The target was a DUF192 domain-containing protein from Alphaproteobacteria, and the sequence used may be a single domain of it.

Target sequence: MILHTASGVHRIDIEVAESDQEKAYGLMFRRSLGDDQGMLFPYPTAHEITMWMRNTFIPLDMIFIRADGIVHRVETDTEPHSERIIGSQGDVTGVLEMKAGSARRLGIKPGDRVEHSHFKAAAKR

Starting 78-residue minibinder: GNAIIDNINPKAFLKYAAKQLLKNAEEEGLDEDELFELYDEQFDFFEENGFAEEDGKKYSKEEFREYALKARKEREAQ

Co-folded model of the target and the binder:
């Protein structure tokens, strides 16, 4: 996965949570993530996506990504073990989770572009 | 984190979780007793969070351990 931000171009090694059980497990019980590692939660259709930190030991940054690969919203420094519902606040097709601090380190902001085969450039209107 | 999924199939979830724990335990070099302690601890979290029951049926620690043993046998058989 390639992230295009104001600070440059960043390659992220991702695990992909495809099925419902894979997504529900997510990063539960993970004790660490590398600086340029993450998990992608891909969805086939655009809709509101909800996440939480249930059974999650490490703080994370959550990057909500539209169907065209544009970053919609970033939730930073999520609280371990929290059952607070964290929503995309709009229609998205993916969530990228990275360890907390990654969004600040890489300069990830709404409007940034993500390259991965799951996301397609928006069709011209 | 993880996705909030309504009506997750607890059997499929527990089977997947057992496989992920086996991978992590092998990477850490845990012995068999350490592995089963880890499964029991994780099952307690699943039970507390409602991942271990469906329509009034409750899954047990023994059933979760059986998924772990089956996953290990399948890996050894290649």
């Amino acid at each position: 996965m390639i992230l295009h931000t104001a600070s440059g171009v960043h390659r992220i090694d991702i695990e992909v949570a495809e099925s419902d059980q894979e997504k529900a497990y997510g990063l539960m019980f993970r004790r660490s993530l590398g600086d340029d590692q993450g998990m992608l939660f891909p969805y086939p259709t655009a809709h509101e996506i909800t996440m939480w930190m249930r059974n999650t030991f490490i703080p994370l940054d959550m990057i909500f990504i539209r169907a065209d690969g544009i970053v919609h919203r970033v939730e930073t420094d999520t609280e371990p073990h929290s059952e607070r519902i964290i929503g995309s606040q709009g229609d998205v097709t993916g969530v990228l989770e990275m360890k907390a601090g990654s969004a600040r380190r890489l300069g990830i902001k709404p409007g940034d572009r993500v390259e991965h085969s799951h996301f397609k450039a928006a069709a011209k209107r | 984190g993880n996705a909030i999924i309504d009506n997750i199939n607890p059997k499929a979830f527990l089977k997947y979780a057992a496989k992920q724990l086996l991978k992590n335990a092998e990477e850490e070099g845990l012995d068999e007793d350490e592995l089963f302690e880890l499964y029991d601890e994780q099952f307690d979290f699943f039970e507390e969070n409602g991942f271990a029951e469906e329509d009034g049926k409750k899954y047990s620690k023994e059933e979760f351990r059986e998924y772990a043993l089956k996953a290990r046998k399948e890996r050894e058989a290649q």

The site comprised the target's short helix from D20 to Y25, the loop after it through R31, and the stretch from T50 to T56, with nearby residues such as I85 and E97. The binder met it with an N-terminal loop and two helices. Every structure and outcome here was computed, and none was measured. Changes always refer to binder residues.

The first variant combined G1N, I4M and F13W. G1 had hydrogen-bonded through its backbone to the target's L27, T56 and E97, I4 had lain against target T50, M51, W52 and I85, and F13 against Q21, A24 and Y25. The variant ranked far worse than the starting design. No reliable bound arrangement emerged, so crowding at any of these positions was possible but could not be traced.

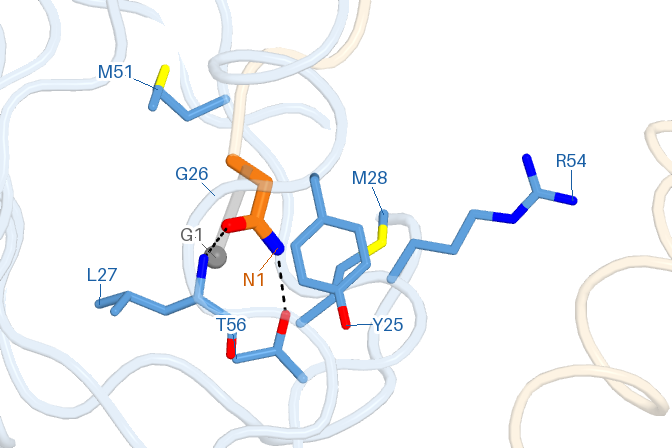
G1N, with the old side chain in gray, the new one in orange and target residues, including L27, M28 and T56, in blue. Only one of the repeated predictions is pictured each time, with dashes for its possible hydrogen bonds; the text counts only contacts that most of the models share.

N49D altered a residue on helix 2 that had touched and hydrogen-bonded to the target's R54. It was predicted to strengthen binding and became the incumbent. The aspartate formed a salt bridge with R54 and a hydrogen bond to target N55. The charge pairing probably outweighed both the proximity of the target's acidic E83 and the loss of a hydrogen bond from binder Q42 to target Y25.

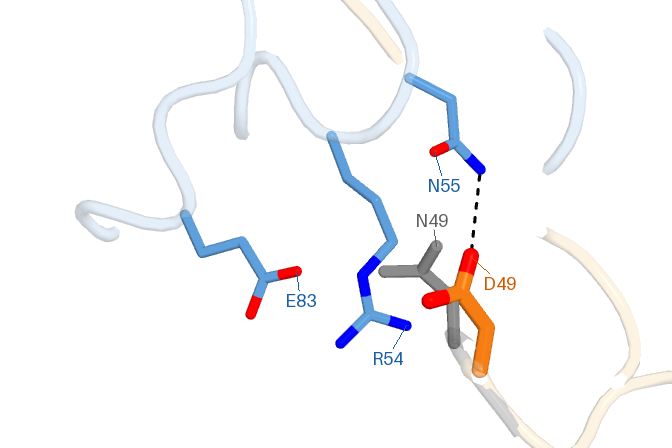
N49D beside target R54, N55 and E83.

Q42R came next, at a helix 2 position that rested on the target's F29. This variant ranked far better and was carried forward. The arginine kept the F29 contact and came close to the like-charged target R31. Its flat guanidinium group may suit an aromatic neighbor, but the contacts alone did not explain so large a gain.

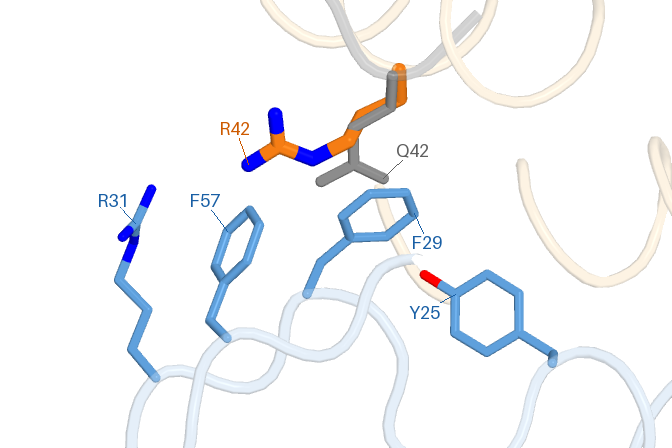
Q42R with target Y25, F29, R31 and F57.

Y16S, R42Q and F45K were tried together. Y16 had covered the target's Q21, E22 and Y25, R42 had touched F29, and F45 had touched F29 and N55. The combination was predicted to bind worse than the incumbent. S16 reached only Q21 and K45 only F29, while Q42 regained its hydrogen bond to Y25. Undoing the favorable arginine could have accounted for the drop, so the cost of removing the aromatic rings remained uncertain.

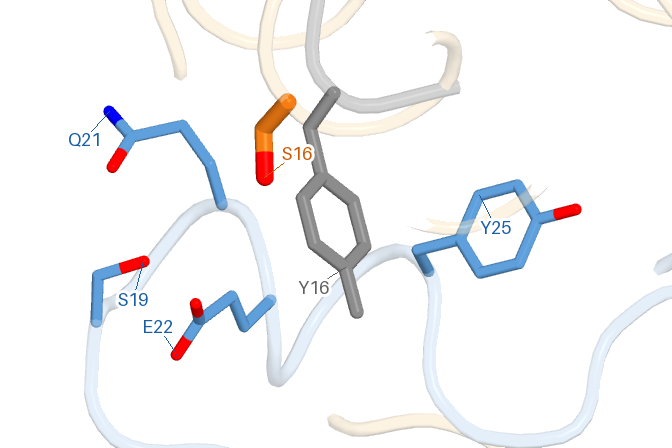
Y16S near target Q21, E22 and Y25.

Another variant carried I4A, Y16W and D49S. I4 had spanned target T50 to W52 and I85, Y16 had lain along the target helix, and D49 had paired with R54. It ranked worse. A4 kept the backbone hydrogen bond to T50 but fell short of I85, S49 kept polar contacts without the salt bridge, and W16 touched the same residues as the tyrosine. Lost hydrophobic reach and lost charge pairing were both plausible causes.

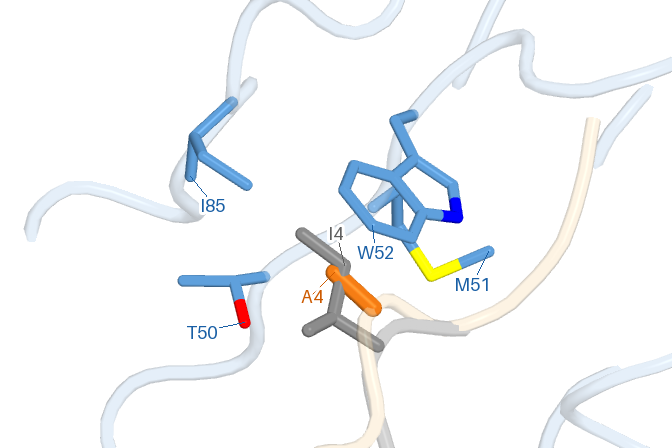
I4A with target T50, M51, W52 and I85.

G1Y put an aromatic ring on the terminal residue, whose backbone had bonded to target L27, T56 and E97. The result was expected to be a far weaker binder. Y1 made extensive contacts, but it gave up the bonds to L27 and T56 and took over binder N2's backbone pairing with target W52, while N2 moved to target K23. The loop had apparently slipped by one residue, suggesting that the glycine's position had no room for a tyrosine.

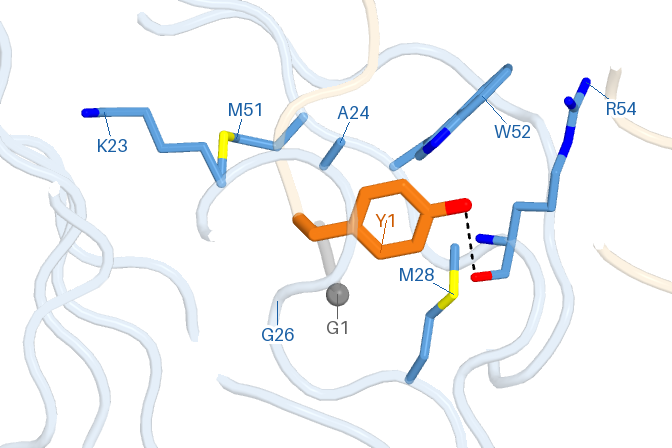
G1Y among target residues including A24, M28, W52 and R54.

F13D replaced a helix 1 ring that, in the incumbent, sat against the target's A24, Y25 and M28. It ranked far worse, and the complex could no longer be modelled with confidence. A short, charged side chain presumably could not cover this hydrophobic patch and would be costly to bury there.

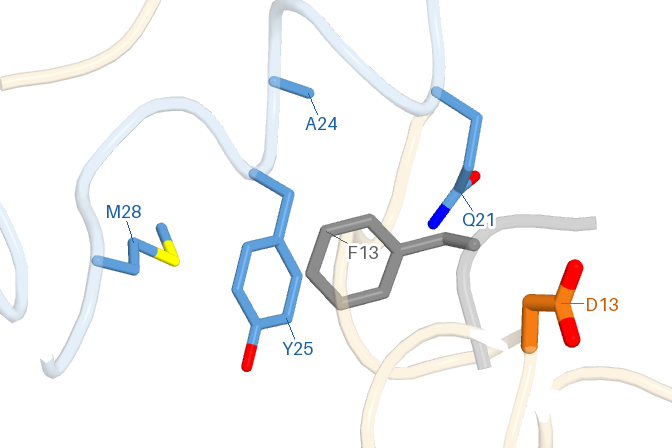
F13D facing target Q21, A24, Y25 and M28.

A12D, Q20Y and F45L followed. A12 had only grazed target Q21, Q20 had leaned on target Y25, and F45 on F29 and N55. Together they were predicted to weaken binding. D12 stayed marginal, Y20 kept Y25 and added a hydrogen bond to target R30, and L45 lost N55. As with the earlier lysine, replacing F45 reduced coverage, although its share of the decline was not isolated.

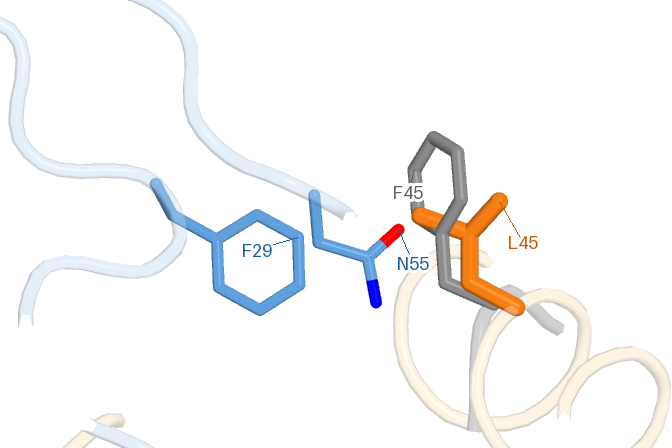
F45L next to target F29 and N55.

I8V was combined with L38Q and Y39A. I8, in the N-terminal loop, had touched target D20, Q21 and A24, whereas the two helix 2 residues had no lasting target contact. This variant ranked better, and all three changes entered the incumbent. V8 kept Q21 and A24, and Q38 and A39 made no steady contact. Binder R42 now hydrogen-bonded to target Y25 and was no longer close to R31. That adjustment may have helped, but it could not be assigned to one change.

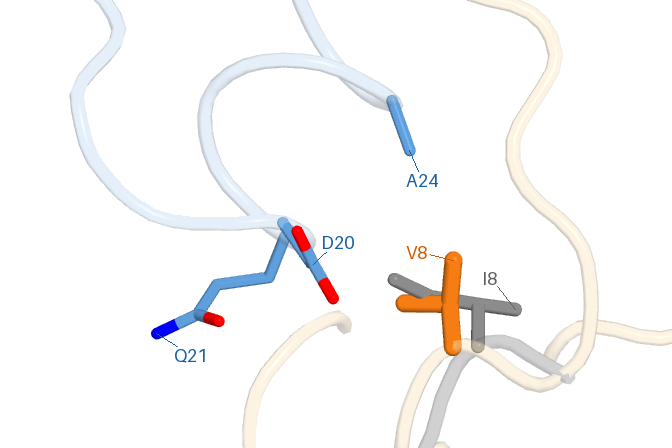
I8V against target D20, Q21 and A24.

N9D added a negative charge at a loop position with no persistent target contact. Predicted binding was essentially unchanged, and the incumbent stayed. The aspartate found no partner either, which was consistent with a position outside the interface.

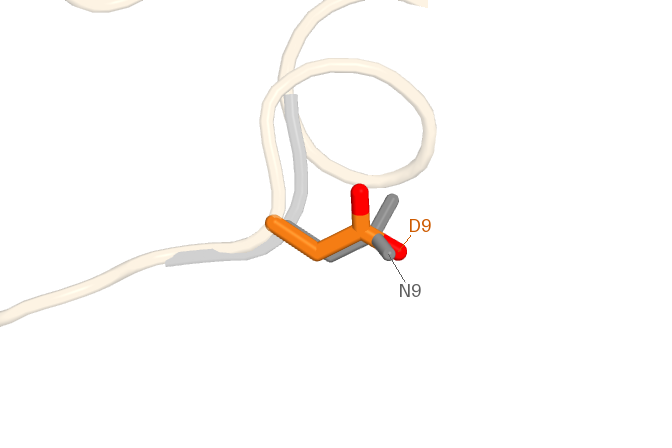
N9D, with no target residue close enough to be drawn.

The next variant joined A3M, E28D and F51L. A3 had paired its backbone with target K23 and touched K23 and M51, binder E28 had formed a salt bridge with target R31, and binder F51 had touched target A24. It ranked about the same and was not kept. M3 reached further, to target F41 and I49, D28 preserved the salt bridge, and L51 lost its contact. Either a gain and a loss cancelled, or none mattered much.

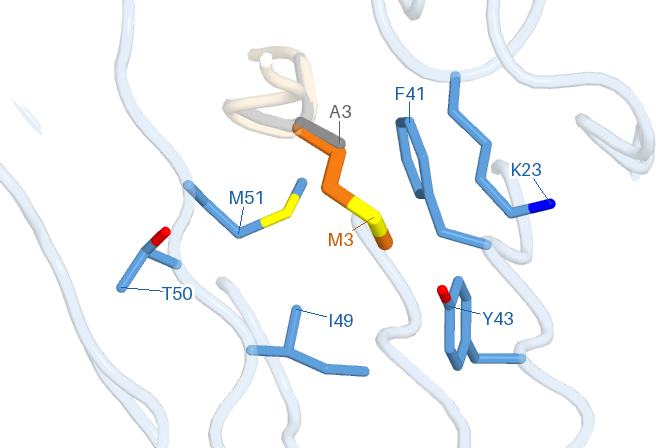
A3M with target residues including K23, F41, I49 and M51.

D55N removed a charge from a binder loop residue that had no regular partner on the target. The ranking barely moved, so D55 was retained. The asparagine also stayed clear of the target, which probably explained the indifference.

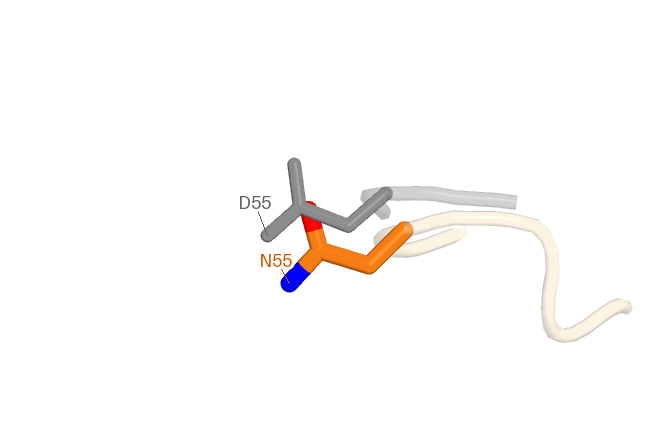
D55N, with no target residue within drawing range.

P10A on helix 1 came with F36W and E48K on helix 2, all at positions without a stable target contact. The variant was expected to be a stronger binder and became the incumbent. The new residues made no steady contacts either, but binder K23 gained a salt bridge with target E15, and binder Y16 lost its contact with Q21. An indirect effect on the helices or on overall charge was possible, though the contacts did not establish a cause.

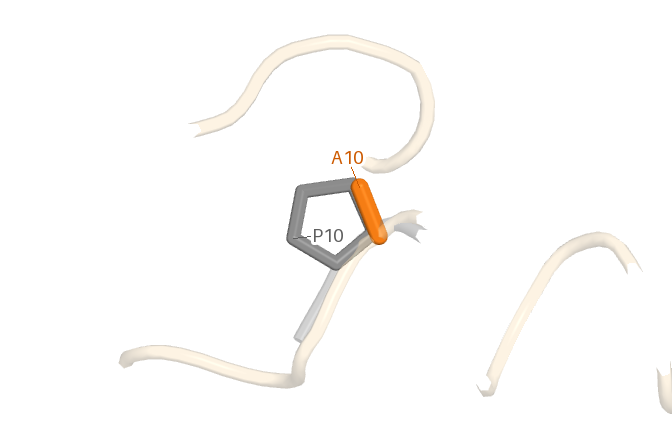
P10A, with no target residue near enough to show.

Y16M, Q38K and R42K were then introduced. Y16 had lain on target E22 and Y25, Q38 had brushed R31, and R42 had touched F29 while hydrogen-bonding to Y25. This set was predicted to bind far worse. M16 still contacted the target helix, K38 placed a positive charge near R31, and K42 kept F29 without the hydrogen bond. Repulsion and the loss of the tyrosine ring or guanidinium group could each have contributed.

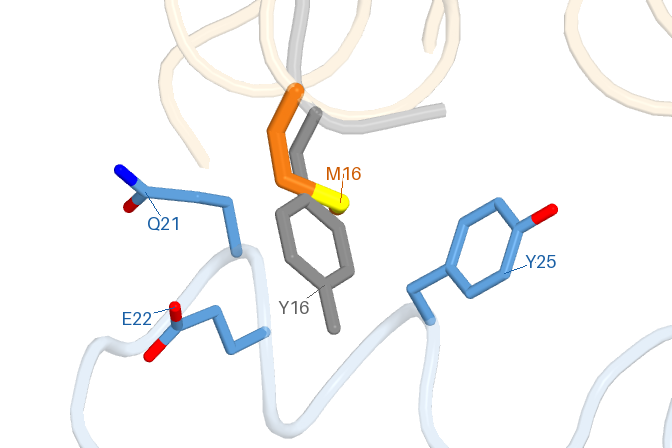
Y16M alongside target Q21, E22 and Y25.

N24M changed a helix 1 residue in only glancing contact with target Y25 and R30. It ranked level with the incumbent and was set aside. The methionine made no lasting contact, so a hydrophobic side chain seemed to have little to gain at this edge.

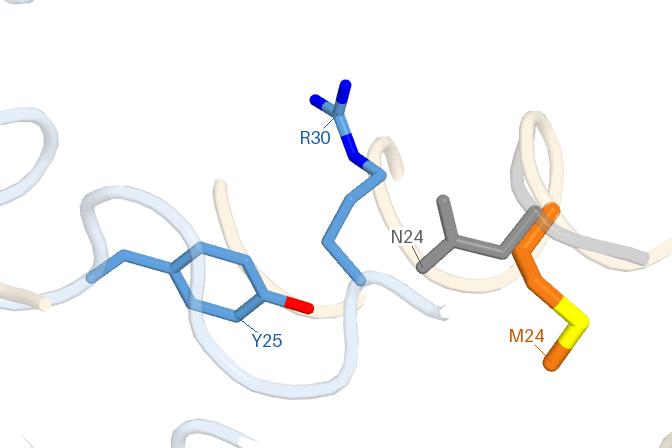
N24M near target Y25 and R30.

G1P returned to the terminal glycine and its backbone bonds to target L27, T56 and E97. The change was predicted to weaken binding. Proline kept the L27 bond and pressed against target M53, L60, M62 and E97, but lost the hydrogen bonds to T56 and E97. Its ring ties up the terminal nitrogen, and, as with tyrosine, added packing apparently did not repay the disrupted bonding.

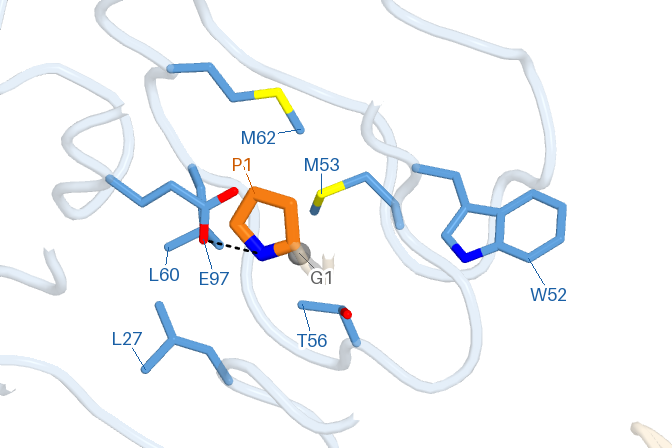
G1P among target residues including L27, M53, T56 and E97.

N2R was tested with Q20M and R42Y. N2 had touched target A24 and M28 and hydrogen-bonded to W52 and the R54 backbone, Q20 had rested on Y25, and R42 had engaged Y25 and F29. The variant ranked worse. R2 kept the backbone pairing with W52 but lost the other bond to it and brought like charge near R54, while binder G1 lost its bond to T56. M20 still touched Y25, and Y42 held only F29. Either a disturbed terminus or the loss of R42 could have been responsible.

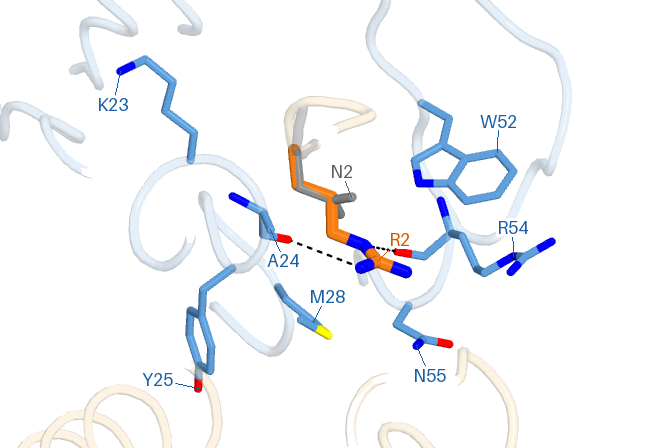
N2R with target residues including A24, M28, W52 and R54.

I4R, V8Y and A12Y enlarged residues that had touched, respectively, target T50 to W52 and I85, target Q21 and A24, and Q21 alone. This variant was expected to be a far weaker binder. R4 kept the backbone bond to T50 but no longer packed against T50 or M51, and both tyrosines touched only Q21. Charge on a hydrophobic surface and excess bulk beside the target helix were likely, though unseparated, causes.

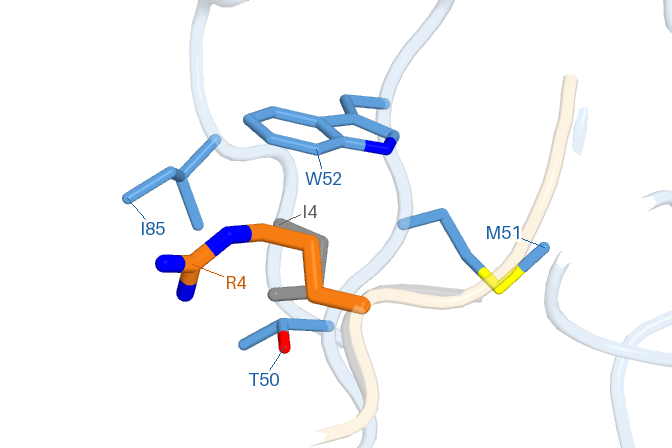
I4R by target T50, M51, W52 and I85.

The best design overall carried I8V, P10A, F36W, L38Q, Y39A, Q42R, E48K and N49D. It ranked far better than the start, and its interface was predicted with confidence.

Final sequence: GNAIIDNVNAKAFLKYAAKQLLKNAEEEGLDEDELWEQADERFDFFEKDGFAEEDGKKYSKEEFREYALKARKEREAQ

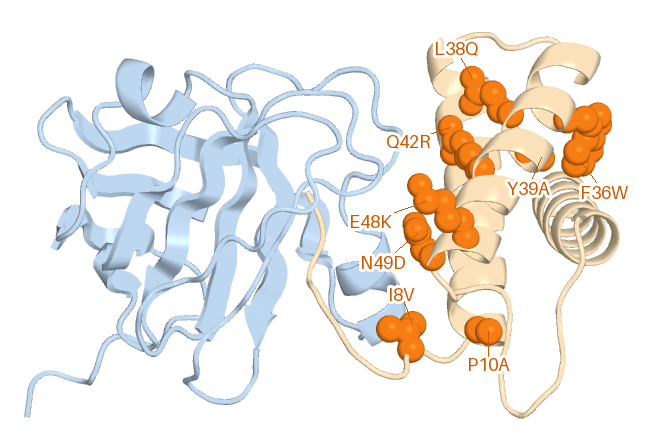
The final complex, with the target in pale blue, the binder in pale orange and side chains that differ from the start as orange spheres.

For this target, the predictions favored an N-terminal loop held by backbone hydrogen bonds, with binder G1 paired to target L27, N2 to W52, A3 to K23 and I4 to T50. Position 1 did best as glycine, which also bonded to target T56 and E97. Asparagine at 2, isoleucine at 4 and a compact hydrophobic residue at 8 were favored too, though only through combined changes.

On the helices, the predictions favored phenylalanine at 13 against target A24 and Y25, arginine at 42 by F29 and Y25, and aspartate at 49 opposite R54, each supported by a single change. Binder Y16, F45 and F46 completed the aromatic cover over target Y25 and F29, with less direct evidence, and positions 9, 24 and 55 tolerated the substitutions tried. The clearest things to avoid were bulk at position 1 and an acidic residue at 13. More tentatively, the predictions disfavored giving up R42, placing large residues at 8 and 12, and adding positive charge at 2, 4 or 38.